# Substitutions in a minibinder directed at methyltransferase-like protein 9

The starting design is a 63-residue minibinder that lays a helix and a three-stranded sheet against arthropod methyltransferase-like protein 9. Every structure and effect described here comes from computational prediction, not measurement.

Target sequence: MINTRWLQRGSMFVLSQPQFLKLIQEENGWVAESLLDLGAGDGKVTAHLAPMFQKVYATEVCNTMSILELENWHEERKFDLISCLNLIDRCDKPLEILQNIKTSLKPDGRLLLAVVLPFSPYVESGSPYNKPEELLPIKGQTFESQVQSVIEDVFIPSGFSVISWSRIPYLCEGDLQQSYYWLEDAIFVLKVA

Starting design: QPDIFEALEEIYEEFDPKKYDVYLEKEDSDDDDDDYYYVKVYADDLKTGEVELVETFRIKRRR

The binder's helix covers target Met12, Leu171 and Tyr180 and reaches Lys44 and His48. Its sheet meets target Val14, Tyr180 and Trp182, while binder Asp21 hydrogen-bonds to target Ser16 and Gln19. Each variant is compared with the working design, initially this one, and all substitutions are in the binder.

## Leu8Ile

Leu8, in the helix, rests on target Met12. Isoleucine here is predicted to strengthen binding, and the variant becomes the working design. Ile8 touches the same methionine, while binder Glu9 loses its salt bridge to target Lys44. The contacts do not explain the gain.

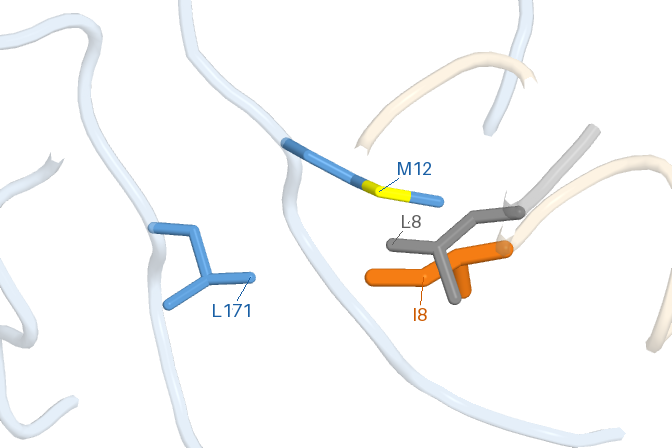
Leu8Ile near target Met12 and Leu171, with the old side chain gray, the new one orange and target residues blue. Each close-up shows one of several predicted models, with close polar atoms joined by dashes; a bond that most other predictions lack is treated as absent in the text.

## Phe5Ile

Helix residue Phe5 spans target Gly10, Ser11, Met12, Leu171, Cys172 and Tyr180. Predicted binding is essentially unchanged with isoleucine, which is not kept. Ile5 touches only target Glu173 and Tyr180, and binder Asp3 approaches the like-charged Glu173. The ring's broad contact may contribute less than it appears to.

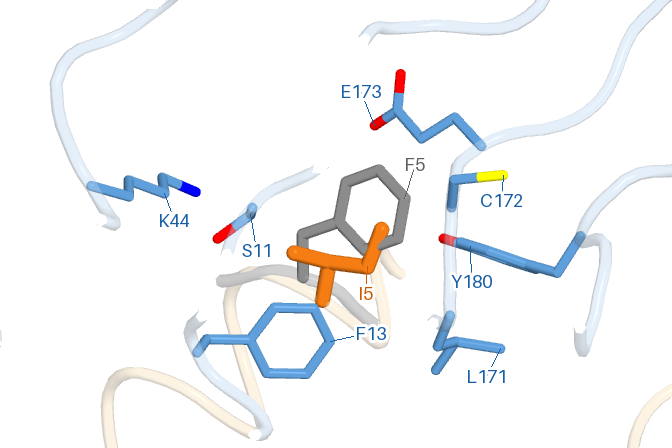
Phe5Ile with target Ser11, Leu171, Glu173 and Tyr180.

## Phe5Leu and Arg61Lys

Leucine replaces the same ring, and lysine replaces Arg61, a loop residue that grazes target Gln178. The variant is expected to bind about as well, so the working design stays. Leu5 retains target Ser11, Met12, Leu171 and Tyr180, suggesting that an aliphatic side chain can serve here. Lys61 makes no lasting contact.

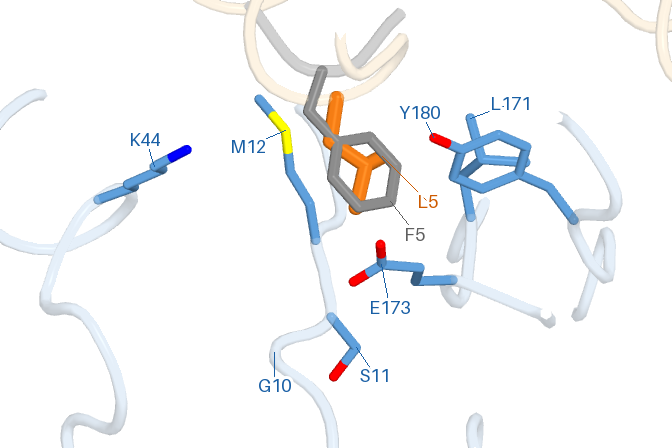
Phe5Leu with target Ser11, Met12, Leu171, Glu173 and Tyr180.

## Ile4Arg and Ile59Pro

Ile4 in the helix and Ile59 in the third strand both lie against target Tyr180, to which Ile4 also makes a backbone hydrogen bond. The pair of substitutions is predicted to weaken binding greatly and is dropped. The variant cannot be placed reliably on the target. A charge at a hydrophobic contact or a proline interrupting strand hydrogen bonds could be responsible.

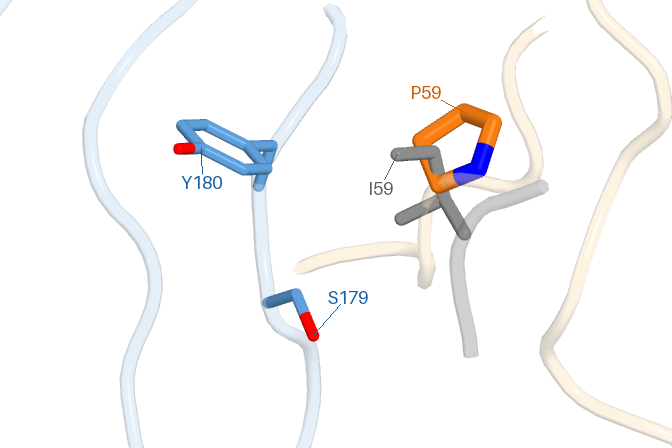
Ile59Pro near target Ser179 and Tyr180, with the variant laid onto the earlier design's pose.

## Ile4Phe and Asp21Glu

Ile4 borders target Tyr180, and Asp21, in the first strand, hydrogen-bonds to target Ser16 and Gln19. With both enlarged, the variant is expected to be a weaker binder and is set aside. Phe4 touches target Leu171 and Tyr180 but lacks the backbone hydrogen bond. Glu21 keeps target Gln19 and gains a salt bridge to Lys22, but loses Ser16. Either lost hydrogen bond may outweigh the new contacts.

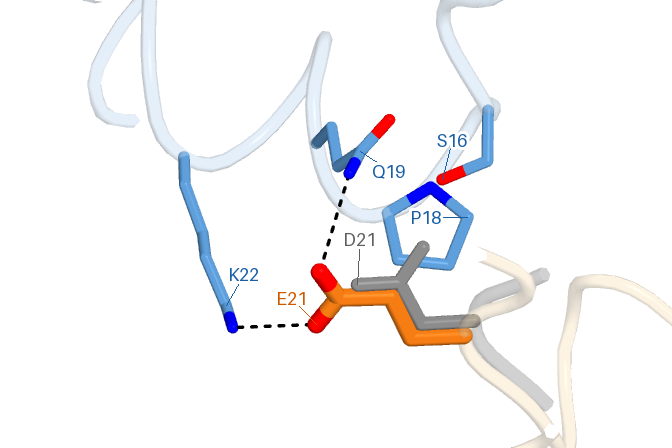
Asp21Glu with target Ser16, Pro18, Gln19 and Lys22.

## Asp3Ser

Asp3, in the loop before the helix, brushes target Tyr180. Serine makes no appreciable difference to predicted binding and is not adopted. Its contact is just as marginal, suggesting that this charge matters little.

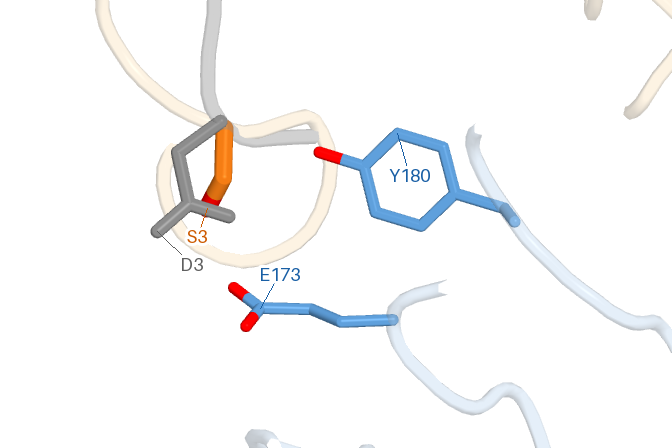
Asp3Ser with target Glu173 and Tyr180.

## Tyr37Phe and Arg62Ala

Tyr37, in the second strand, lies on target Trp182 and hydrogen-bonds to the backbone of target Tyr180. Loop residue Arg62 leans on target Gln178. Together the substitutions are predicted to strengthen binding, and both enter the working design. Phe37 stays on the tryptophan, so the hydroxyl seems dispensable. Ala62 touches target Gln177 and forms a backbone hydrogen bond to Gln178, perhaps because a small side chain lets the tail approach. Neither substitution can be credited alone.

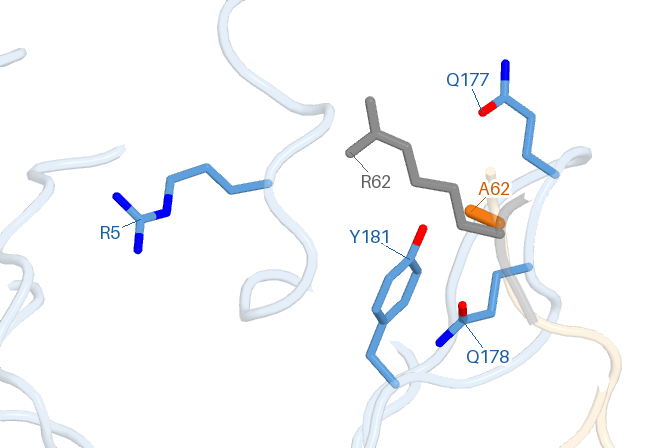
Arg62Ala with target Arg5, Gln177, Gln178 and Tyr181.

## Phe5Ile revisited

In the updated working design, Phe5 still stretches across target Met12, Leu171, Tyr180 and their neighbors. Isoleucine again leaves expected binding about level and is not retained. Ile5 meets only target Met12 and Tyr180, which apparently suffices.

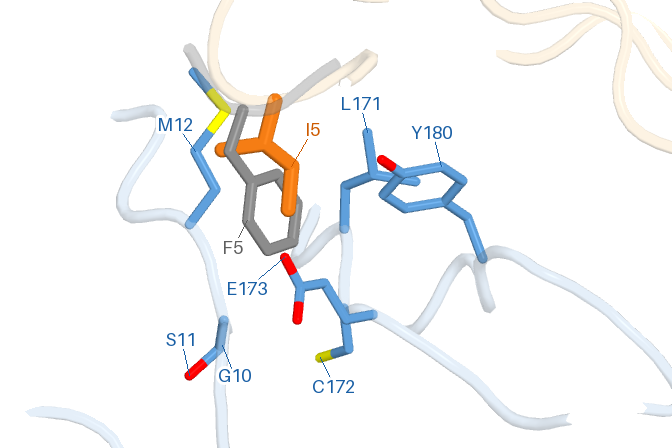
Phe5Ile with target Met12, Leu171, Glu173 and Tyr180.

## Phe5Val

Valine, smaller still, replaces Phe5 on the same target patch. No real change in binding is predicted, and Phe5 stays. Val5 also reaches target Met12 and Tyr180, consistent with a site that accepts hydrophobic side chains of several sizes.

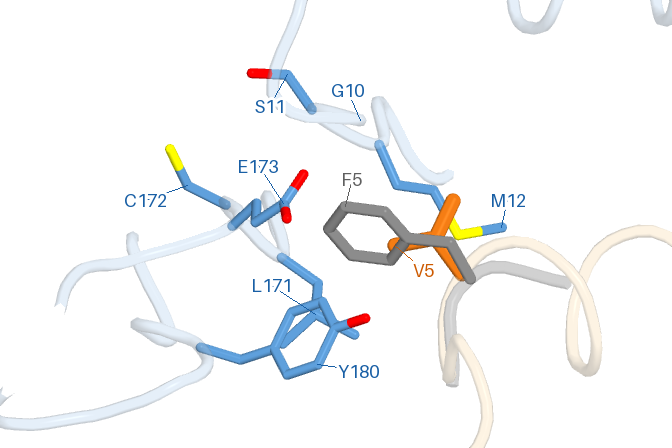
Phe5Val with target Met12, Leu171, Glu173 and Tyr180.

## Ile8Phe, Glu9Met and Phe37Gln

In the helix, Ile8 touches target Met12 and Glu9 now hydrogen-bonds to target His48. In the sheet, Phe37 covers target Trp182. The triple variant is expected to be a much weaker binder and is discarded. No dependable binding arrangement emerges. Crowding at position 8 or a polar amide against the tryptophan is a plausible cause, but the three effects cannot be separated.

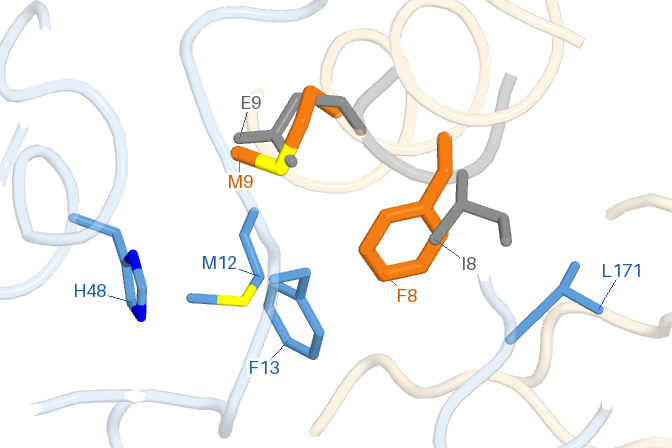
Ile8Phe and Glu9Met with target Met12, Phe13, His48 and Leu171.

## Tyr12Ile and Glu25Asp

Helix residue Tyr12 contacts target Ser16 and His48, while Glu25, in the first strand, skims target Trp182. These substitutions are predicted to weaken binding sharply, and neither is kept. The binder's placement becomes uncertain. Isoleucine may fail to replace a ring against the histidine, or aspartate, a poor strand former, may unsettle the sheet.

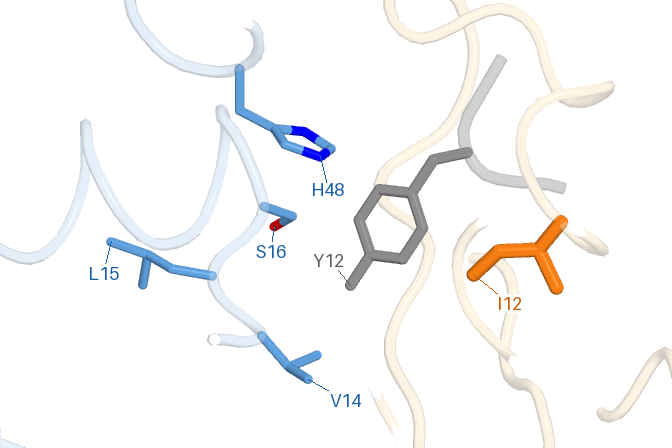
Tyr12Ile near target Val14, Ser16 and His48, with the variant laid onto the earlier design's pose.

## Glu9Leu and Tyr12Phe

Glu9 and Tyr12, which both meet target His48, lose their polar groups. Expected binding is much the same, leaving the working design as it is. Leu9 lies against target Met12 and Lys44, and Phe12 against target Val14, Ser16 and His48. Added nonpolar contact may offset the lost hydrogen bond from Glu9.

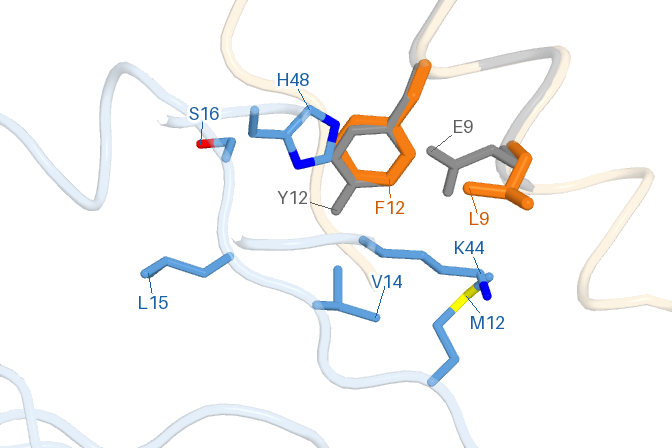
Tyr12Phe and Glu9Leu with target Met12, Val14, Ser16, Lys44 and His48.

## Glu25Pro and Phe37Leu

Both sheet positions touch target Trp182, Glu25 only lightly. A far weaker binder is expected from this variant, which is not carried forward. Leu37 leaves the tryptophan for target Tyr180, Pro25 grazes target Pro169 and Trp182, and binder Ala62 loses its hydrogen bond to target Gln178. The cost may come from losing the aromatic pairing, from proline distorting the strand, or from both.

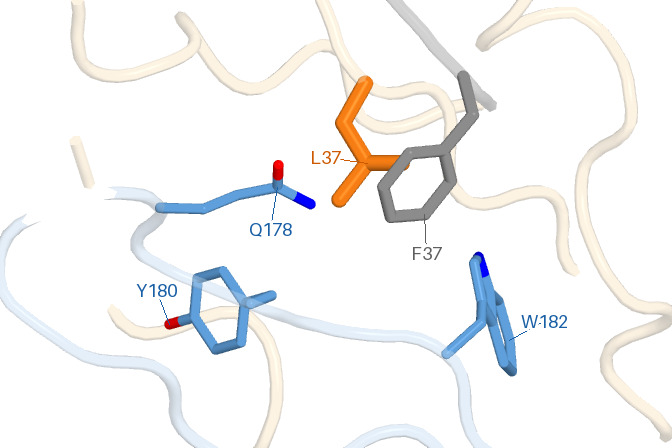
Phe37Leu with target Gln178, Tyr180 and Trp182.

## Pro17Lys and Tyr23Asn

Loop residue Pro17 sits on target Gln17, and Tyr23, in the first strand, just reaches target Gln19. Replacing both is predicted to weaken binding severely, so the working design is unchanged. No reliable complex is available to explain this. Proline's rigidity or tyrosine's bulk may help hold the binder in shape.

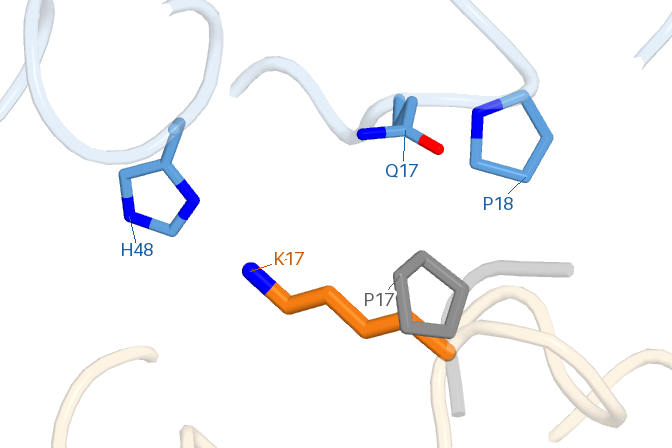
Pro17Lys near target Gln17, Pro18 and His48, with the variant laid onto the earlier design's pose.

## Phe5Ile, Tyr12Phe and Ile59Ala

Phe5 covers the patch around target Met12 and Leu171, Tyr12 meets target Ser16 and His48, and Ile59 rests on target Tyr180. This variant is expected to be a stronger binder and becomes the working design.

Ile5 contacts target Ser11, Met12, Leu171 and Tyr180; Phe12 contacts target Met12, Val14 and His48; and Ala59 still reaches target Tyr180. Binder Glu9 and Phe37 gain target Met12 and Leu171, respectively, while Ala62 gives up target Gln177 and Gln178. Smaller side chains may let the binder settle more closely onto the hydrophobic surface. Phe5Ile is neutral alone, as is Tyr12Phe alongside Glu9Leu, so the gain could reflect the combination. Ile59Ala is not tested separately.

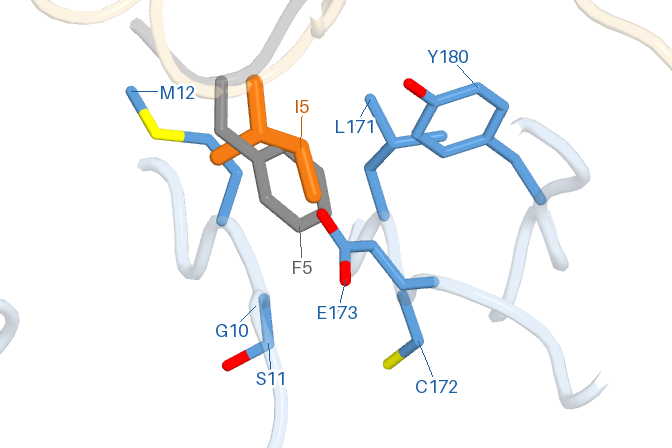
Phe5Ile with target Ser11, Met12, Leu171 and Tyr180.

## Tyr23Arg

Tyr23 makes glancing contact with target Val14 and Gln19. Arginine leaves predicted binding about where it is and is not adopted. Arg23 only brushes target Gln19, suggesting that this position contributes little directly to the interface.

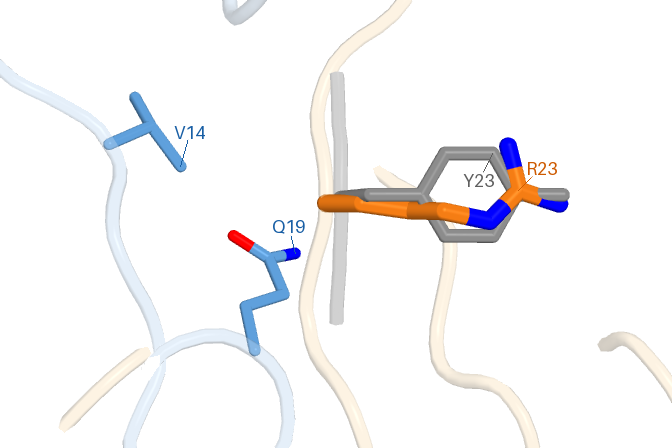
Tyr23Arg with target Val14 and Gln19.

## The final design and what the predictions favor

The best design carries Phe5Ile, Leu8Ile, Tyr12Phe, Tyr37Phe, Ile59Ala and Arg62Ala. It is expected to be a much stronger binder than the starting design, and its interface is modelled with confidence.

Final design: QPDIIEAIEEIFEEFDPKKYDVYLEKEDSDDDDDDYFYVKVYADDLKTGEVELVETFRAKRAR

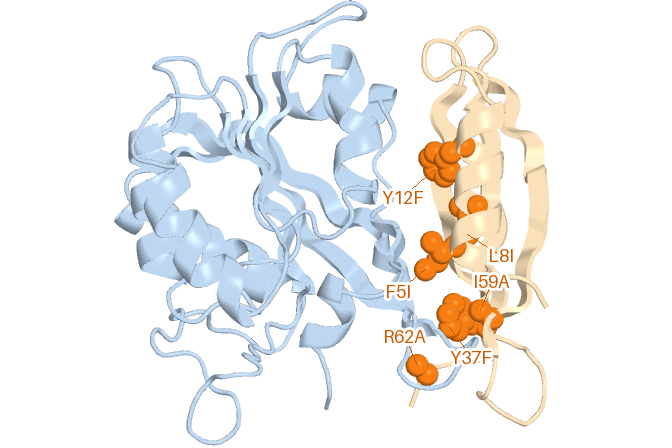
The final complex, with the target pale blue, the binder pale orange and side chains that differ from the start as orange spheres.

The predictions favor a hydrophobic face over target Met12, Val14, Leu171, Tyr180 and Trp182. On the binder's helix, this means isoleucine at positions 4 and 8, a hydrophobic residue that need not be large at 5, and an aromatic ring at 12 beside target His48. On the sheet, it means phenylalanine at 37 against target Trp182, supported by the unvaried Leu24 and Val39, with alanine sufficient at 59. Hydrogen bonds flank this face: binder Asp21 holds target Ser16 and Gln19, and the backbone of binder Lys60 and Ala62 pairs with that of target Tyr180.

The predictions disfavor variants with proline in a strand, bulkier residues at 4 or 8, no ring at 12 or 37, a longer acid at 21, or Pro17 and Tyr23 replaced together. Each of these cautions rests on combined substitutions, so the individual causes remain uncertain.